# Mutating a minibinder against 2-amino-4-hydroxy-6-hydroxymethyldihydropteridine pyrophosphokinase

The starting design is a helical minibinder of 83 residues that lays its first two helices against 2-amino-4-hydroxy-6-hydroxymethyldihydropteridine pyrophosphokinase, an enzyme of folate synthesis. All structures and binding effects described here are computed, not measured.

Target sequence: MAAKVSAFIGIGANLGDARVQVEQALAALARLPQSRLTAQSRLFRTAPVDAGGDDFINAVARIETELPAPALLEQLQALELAAGRERPFRNAPRTLDLDLLLYGDQVIDTPALTVPHPRLAQRAFALIPLLQIDPFISIPGHGAAHQFVPRVADQAITKL

Starting binder sequence: MTKEEFKEFIEERKKQFEKVEKELENLDDGEKEKIAEIVLDQFLIDLEFLRKESNFDDEEEIDEYYKQLEKNKEELKKYFKKN

Folding the sequences together gives this model.
Amino acid sequence: MAAKVSAFIGIGANLGDARVQVEQALAALARLPQSRLTAQSRLFRTAPVDAGGDDFINAVARIETELPAPALLEQLQALELAAGRERPFRNAPRTLDLDLLLYGDQVIDTPALTVPHPRLAQRAFALIPLLQIDPFISIPGHGAAHQFVPRVADQAITKL
Amino acid sequence: MTKEEFKEFIEERKKQFEKVEKELENLDDGEKEKIAEIVLDQFLIDLEFLRKESNFDDEEEIDEYYKQLEKNKEELKKYFKKN
């Protein structure tokens, strides 16, 4: 049996009732097989990165899991897909985003999965909520996460 | 969350705060204030998370954790330069 690993999941939504979508995602993450929700950040409002549109609601969850990283990724993708399917007729252009940010202290670099998430240290909407769970967490291969806060200072992020 | 999982959470957070106190002394004043603010927000989120995720009738342990968090908040005030 695989040992238990702490994994960190980035959560974002900007369609319909985005706050409710993020809260529902947190509840779904708590029910993943062989997993347990062990911490969560506050919800945050952030501006869209690439295009105009509604603001995002973001959070980070820490889960303890026995799932291997590829299996965890499949579970996250299934949750994203289910959220999109339940709103095909509601004019919801963007759906739930779930990103695997960290998987223990592992570095994974395969065609299907990159961990640490390649843009974790560059995006306030992931970095700031992560630090709220563990202020002195390290990003494997990059060093202490708090050191990257000045690099995202120009990205608007508001605690809810 | 089981009572044992709750106690593990509390012990983890106590050790984390000890680490925060140690590591904050090594940062410059601007970084100290920002990290201290993040940790203060963490205290509020922890209480909300524990109330949401716990399913036991032992409010006394949550109240004891709240009292510990108030003490930790007082220790963080020195990093905000309003003293």

On binder helix 1, Glu5 and Glu12 form salt bridges with target Arg36 and Arg62, while Arg13 and Gln16 hydrogen-bond to the backbone of target Ile133. Binder Val20, Glu23, Leu27 and Ile35 gather around target Phe136. Along helix 2, binder Gln42 bonds to the backbone of target Gln132 and Ile133, binder Glu37 and Asp41 pair with target Lys159, and binder Phe49 lies across target Leu37 to Gln40.

Each mutant is compared with the parent sequence, meaning the best design up to that point. Residues belong to the binder unless marked as the target's.

## 1. What do p.Phe9Gln and p.Glu53Asp do together?

Result: The pair is predicted to weaken binding. On helix 1, Gln9 rests against target Thr38, which Phe9 only grazes, while the shorter Asp53 on helix 2 gives up a faint contact with target Leu37. Arg13 moves its backbone hydrogen bond from target Ile133 to Thr38, Glu12 loses its salt bridge, and Gln42 loses its bond to target Gln132. These polar losses may outweigh the closer fit at position 9.

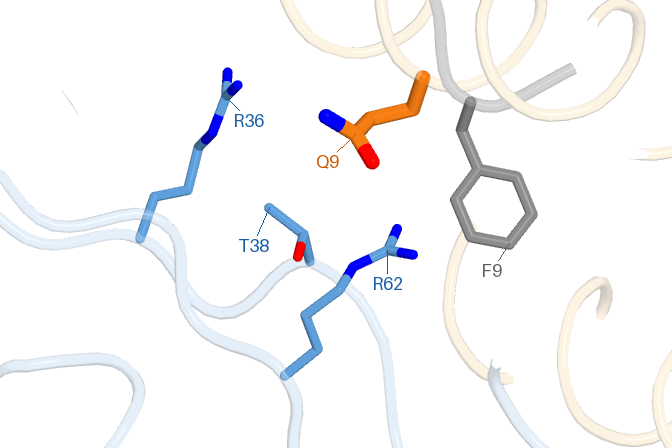
p.Phe9Gln beside target Arg36, Thr38 and Arg62, with the old side chain in gray, the new one in orange and target residues in blue. These views use one predicted model apiece and draw its polar contacts as dashes; only those that persist from model to model count as bonds in the text.

## 2. How does the binder respond to p.Glu8Asp and p.Gln16Glu?

Result: There is a large predicted loss. In the parent sequence, Glu8 brushes target Arg36, and Gln16, further along helix 1, bonds to the backbone of target Ile133 and leans on target Pro135. The mutant cannot be placed reliably on the target. Glutamate lacks glutamine's hydrogen-bond donor, a plausible cause, although the effect of Asp8 cannot be separated out.

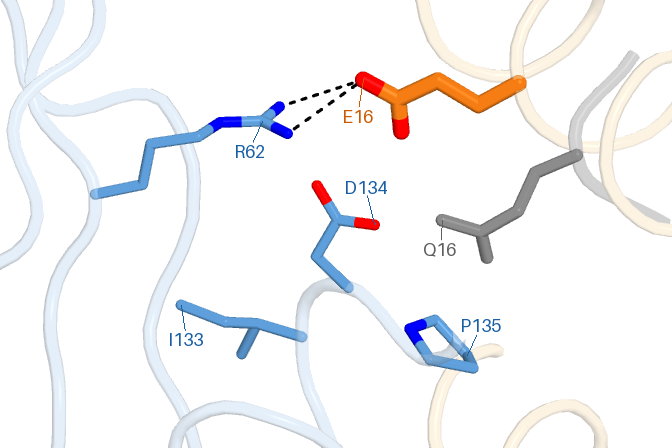
p.Gln16Glu with target Arg62, Ile133, Asp134 and Pro135.

## 3. What follows from shortening two acids with p.Glu5Asp and p.Glu12Asp?

Result: Predicted binding is essentially unchanged, and the parent sequence stays. Asp5 still touches target Arg36 but loses the salt bridge, whereas Asp12 keeps its bridge to target Arg62. Arg13 again switches to target Thr38, and Ile35 takes over from Val39 against target Pro135. Helix 1 seems to tolerate a shorter reach at these two sites.

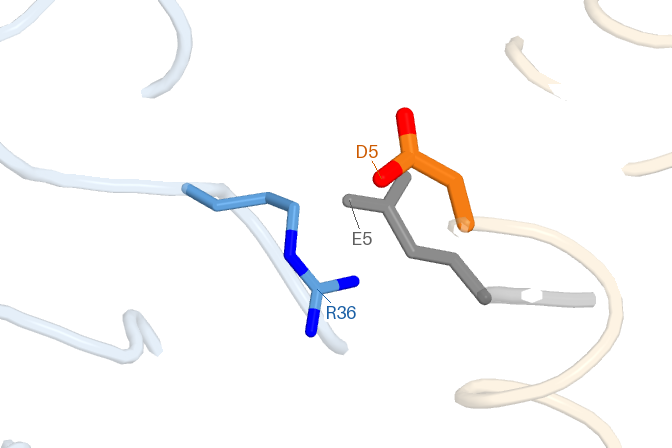
p.Glu5Asp next to target Arg36.

## 4. What happens when p.Glu5His and p.Phe9Trp enter helix 1?

Result: They are predicted to diminish binding sharply. His5 stays against target Arg36 without a salt bridge, and Trp9 settles on target Thr38 and hydrogen-bonds to its backbone. On helix 2, Gln42 loses its bond to target Gln132 and Ile45 leaves target Ser41. The missing charge, a shift caused by the bulky indole, or both could be responsible.

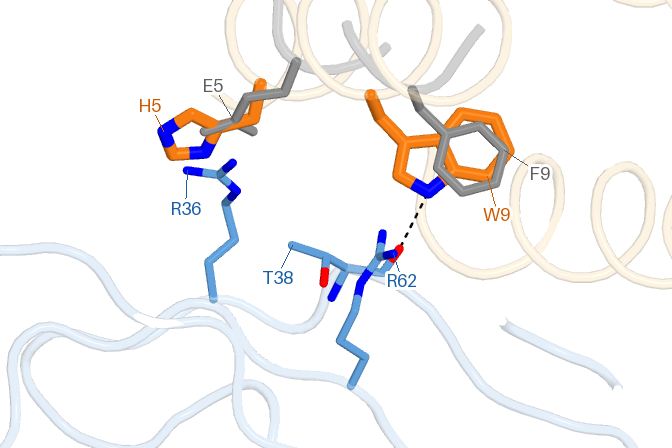
p.Glu5His and p.Phe9Trp with target Arg36, Thr38 and Arg62.

## 5. How do p.Ile35Met and p.Asp57Lys fare?

Result: The mutant is about level by the score and is not kept. Flexible Met35 on helix 2 retains target Phe136 and His146 and adds target Pro135, but Arg13 and Gln16 lose their bonds to target Ile133, so gains and losses may cancel. Position 57, on helix 3, has no lasting contact with the target with either charge.

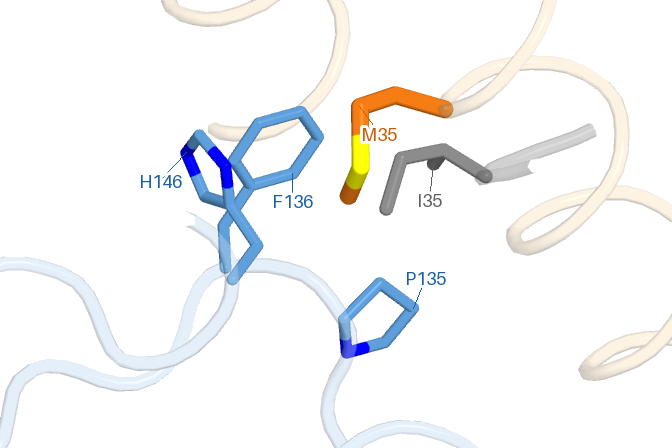
p.Ile35Met among target Pro135, Phe136 and His146.

## 6. What is the effect of p.Glu5Gln with p.Gln42Asn?

Result: This mutant is far inferior by the score. Neutral Gln5 loses the salt bridge and only skims target Arg36. Asn42, one methylene shorter than glutamine, bonds to the backbone of target Gln132 but no longer to Ile133, and binder Arg13 and Gln16 let go of that residue too. Both the lost charge pair and the thinner hydrogen bonding may contribute.

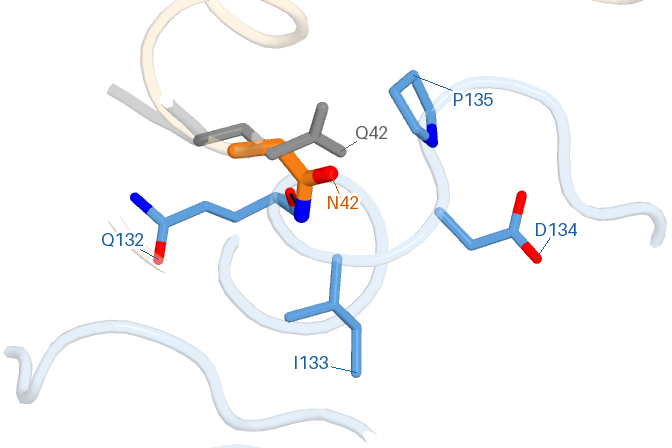
p.Gln42Asn beside target Gln132, Ile133, Asp134 and Pro135.

## 7. What does p.Ile45Ser do on its own?

Result: It is predicted to strengthen binding, and Ser45 joins the parent sequence. Ile45 on helix 2 touches target Ser41, Arg42 and Gln132. Serine keeps the first two, while binder Asp41 and Gln42 now press against target Gln132. Removing a branched side chain probably lets this part of the helix settle closer.

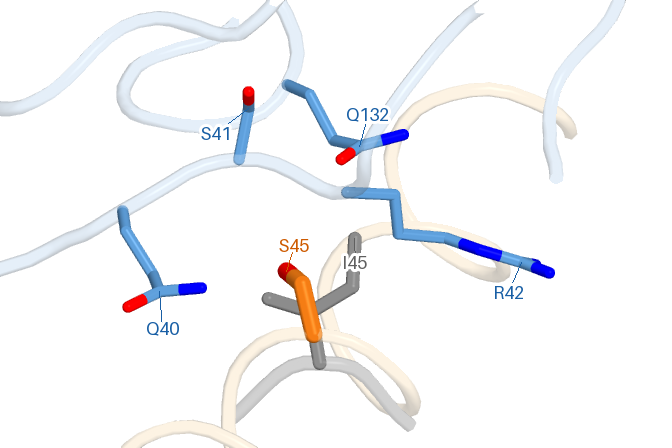
p.Ile45Ser with target Gln40, Ser41, Arg42 and Gln132.

## 8. What comes of reversing a charge with p.Glu12Arg?

Result: A large predicted loss follows. The salt bridge to target Arg62 gives way to two arginines lying together, although Arg12 gains a hydrogen bond to the backbone of target Thr38. Gln16 also loses its bond to target Ile133. In this sequence, the new contacts apparently do not make up for the lost ones and the nearby like charge.

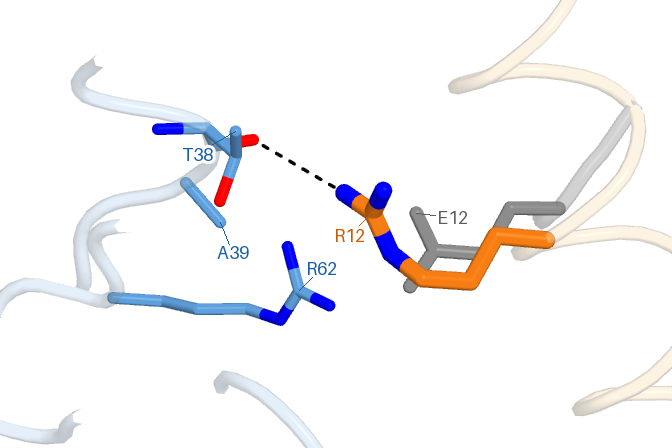
p.Glu12Arg near target Thr38, Ala39 and Arg62.

## 9. How does p.Glu37Asp compare with the parent sequence?

Result: It is predicted to weaken binding greatly. In the current parent sequence, Glu37 on helix 2 makes only glancing contact with target Lys159, and Asp37 does the same. Elsewhere, Glu8 loses a salt bridge to target Arg36 and Gln16 gains contact with target Pro135. The contacts do not explain a loss this large.

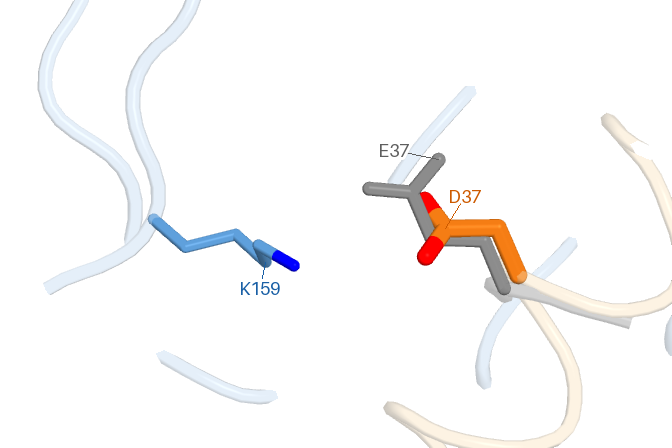
p.Glu37Asp beside target Lys159.

## 10. What happens with p.Leu24Ala?

Result: The mutant is markedly inferior by the score. Leu24 on helix 1 hardly reaches target Phe136, yet with alanine there the complex has no dependable arrangement. The leucine may support the binder's own helical packing, since its direct contact seems too slight to account for the outcome.

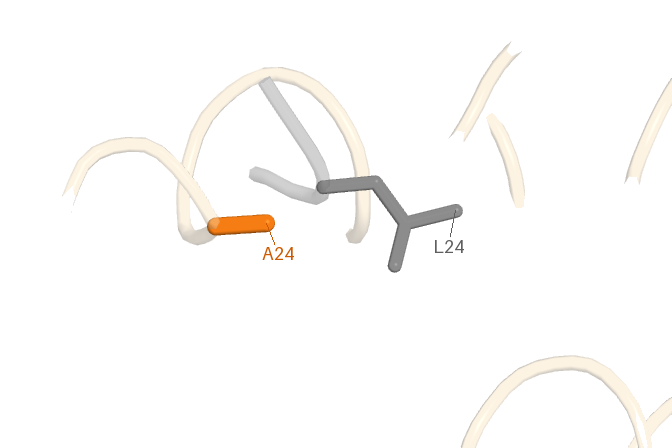
p.Leu24Ala, with no target residue near enough to be drawn.

## 11. What does p.Arg13Leu change?

Result: The mutation brings a steep predicted loss. Arg13 on helix 1 sits near the like charge of target Arg62 but donates a hydrogen bond to the backbone of target Ile133. Leucine has neither the charge nor the donor, and the mutant's position on the target is uncertain. The long polar side chain appears to be worth more than any repulsion it causes.

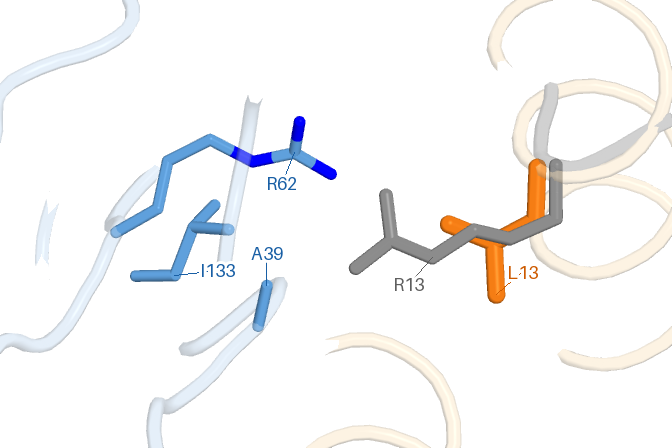
p.Arg13Leu laid onto the earlier design's pose, with target Ala39, Arg62 and Ile133.

## 12. How does helix 2 take to p.Val39Tyr and p.Leu44Tyr?

Result: The two tyrosines are predicted to diminish binding. Tyr39 meets target Pro135 just as valine does, while Tyr44 loses most of leucine's contact with target Arg42. Ser45 gains a bond to the backbone of target Gln40, but Arg13 loses its bond to target Ile133 and Asp41 leaves target Gln132. The rings seem to add bulk without improving the fit.

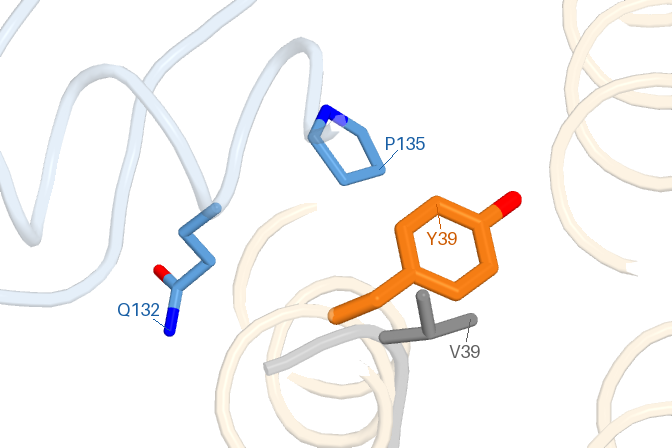
p.Val39Tyr with target Gln132 and Pro135.

## 13. What do p.Leu27Tyr and p.Gln42Ser do as a pair?

Result: The predicted loss is large. In the parent sequence, loop residue Leu27 rests on target Phe136, and Gln42 bonds to the backbone of target Gln132 and Ile133. No trustworthy placement emerges for the mutant. Tyrosine might crowd the loop and serine has less reach, but neither can be singled out.

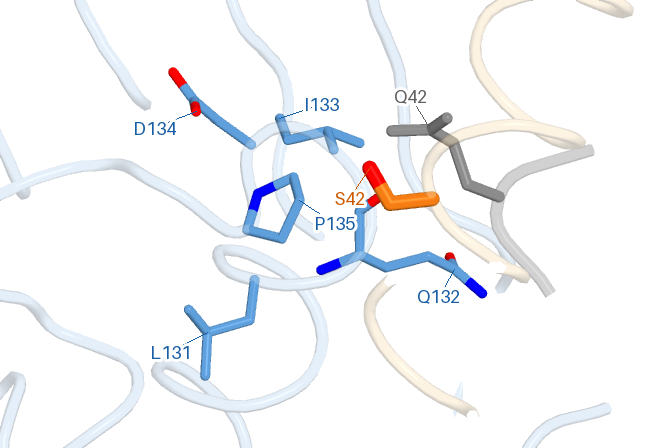
p.Gln42Ser alongside target Leu131 through Pro135.

## 14. Where do p.Glu5Arg and p.Phe49Tyr lead?

Result: By the score, the mutant is far inferior. Arg5 replaces the salt bridge to target Arg36 with a like charge. Tyr49 on helix 2 holds none of phenylalanine's contacts with target Leu37 to Gln40, and Arg13 loses its bond to target Ile133. Repulsion, a poorly accommodated hydroxyl, or both may lift this end of the binder away.

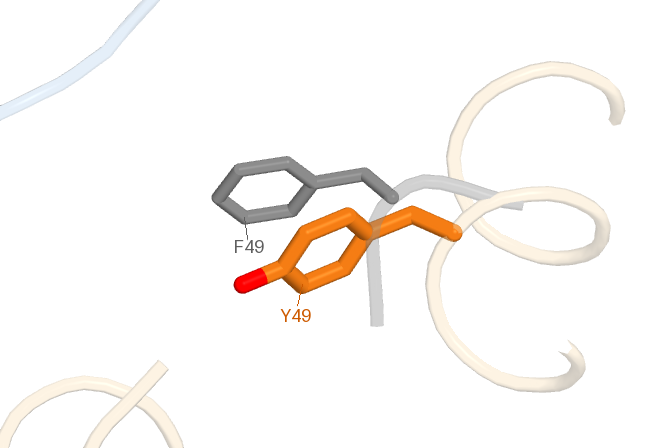
p.Phe49Tyr with the old binder laid onto the new pose, and no target residue near enough to be drawn.

## 15. What is the outcome of p.Gln42Asn with p.Leu44Glu?

Result: Together they are predicted to weaken binding substantially. Asn42 still touches target Gln132 but makes no backbone hydrogen bonds, and Asp41 slips off that same residue. Glu44 forms no stable contact with target Arg42 despite the opposite charge, which suggests that leucine's nonpolar surface suits this spot better. The two effects are not separated.

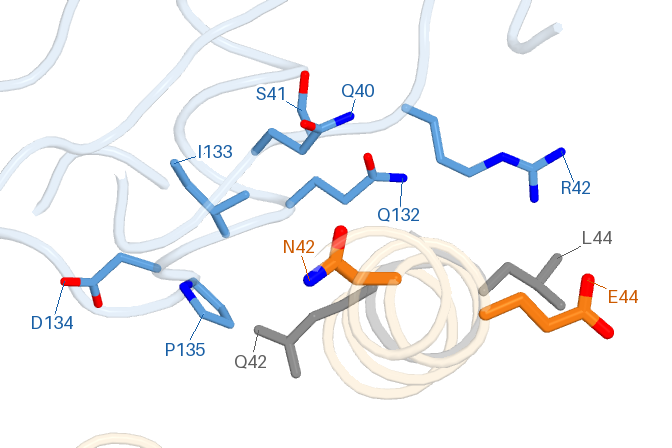
p.Gln42Asn and p.Leu44Glu with target Gln40 to Arg42 and Gln132 to Pro135.

## 16. What happens when p.Glu12Arg and p.Gln42Ser are combined?

Result: The combination is predicted to boost binding, and both mutations enter the parent sequence. Arg12 again trades the salt bridge for packing against target Arg62 and a bond to the backbone of target Thr38. Ser42 touches target Gln132 without glutamine's hydrogen bonds, and Arg13 now bonds to that residue's backbone and leaves the vicinity of target Arg62. Phe9 and Gln16 gain contact with target Ala39 and Asp134, respectively, though Ile35 and Asp41 lose some packing.

Only Ser42 distinguishes this design from mutant 8. The small serine plausibly makes room for Arg13, easing the crowding of positive charge around Arg12.

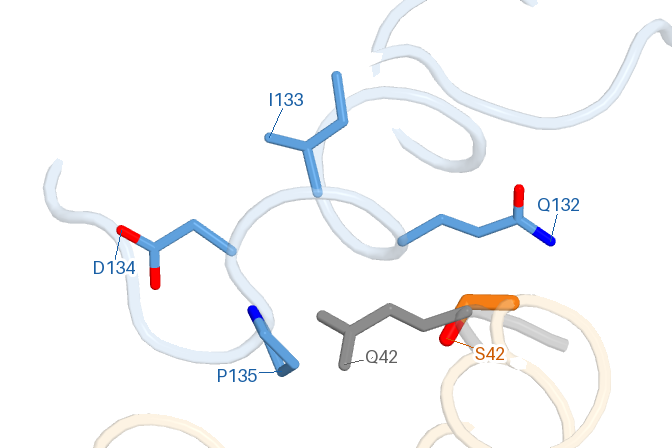
p.Gln42Ser beside target Gln132, Ile133, Asp134 and Pro135.

## 17. How do p.Glu21Leu and p.Ser45Ala fare?

Result: There is a predicted gain, and both are carried forward. Ser45 by now touches only target Arg42, whereas Ala45 meets target Ser41 as well. Alanine is small and favors helices, which may suit this close approach. Position 21 on helix 1 stays clear of the target before and after, but an indirect contribution from leucine cannot be excluded.

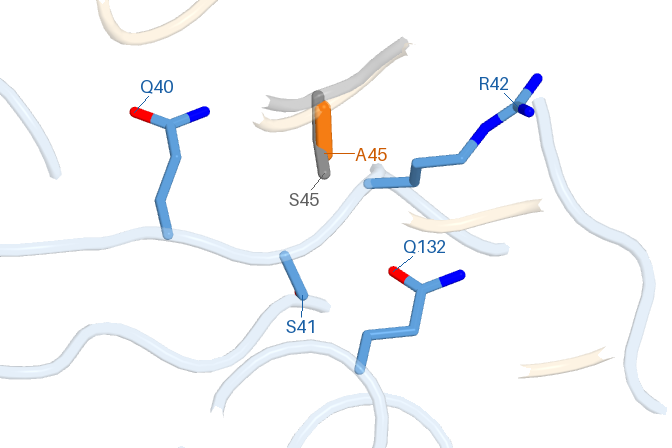
p.Ser45Ala with target Gln40, Ser41, Arg42 and Gln132.

## Which design comes out best?

Mutant 17 is the best overall, far superior to the starting design by the score and with a confidently predicted interface. Relative to the start, it carries p.Glu12Arg, p.Glu21Leu, p.Gln42Ser and p.Ile45Ala.

Final binder sequence: MTKEEFKEFIERRKKQFEKVLKELENLDDGEKEKIAEIVLDSFLADLEFLRKESNFDDEEEIDEYYKQLEKNKEELKKYFKKN

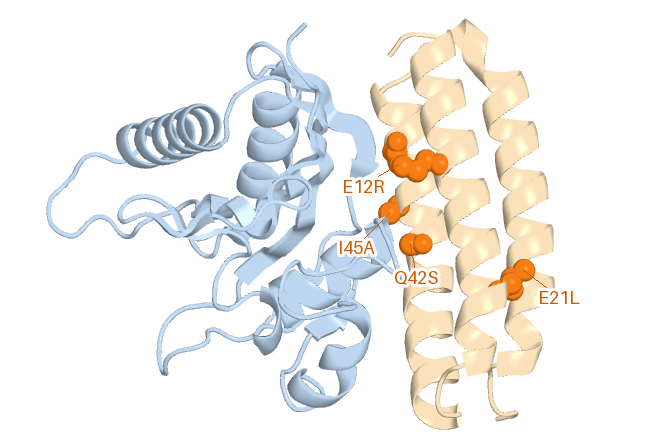
The whole final complex, with the target in pale blue, the binder in pale orange and the side chains that differ from the start as orange spheres.

## What does this target want from a binder?

The predictions favor hydrogen-bond donors on helix 1 that reach the target's backbone: Arg12 to target Thr38, Arg13 to target Gln132 and Ile133, and Gln16 to target Ile133. On helix 2 they favor a small residue at position 45, facing target Ser41 and Arg42, and serine at 42 together with Arg12. That pair is best treated as a unit, since each appears in a large predicted loss without the other.

Nonpolar side chains surround this center in the best model. Phe49 covers target Leu37 to Gln40, Leu44 lies on target Arg42, Ile38 meets target Ile128, Leu131 and Gln132, and binder Val20, Ile35 and Val39 cover target Pro135 and Phe136. Acids complete the interface, with Glu5 and Glu8 at target Arg36 and binder Asp41 at target Lys159.

The predictions argue against leucine at 13, and against shortening Leu24 or Glu37 even though they make little contact. With less certainty, because these mutations come in pairs, they also disfavor removing the negative charge at 5, replacing Phe9, glutamate at 16 or 44, asparagine at 42, and tyrosine at 27, 39, 44 or 49.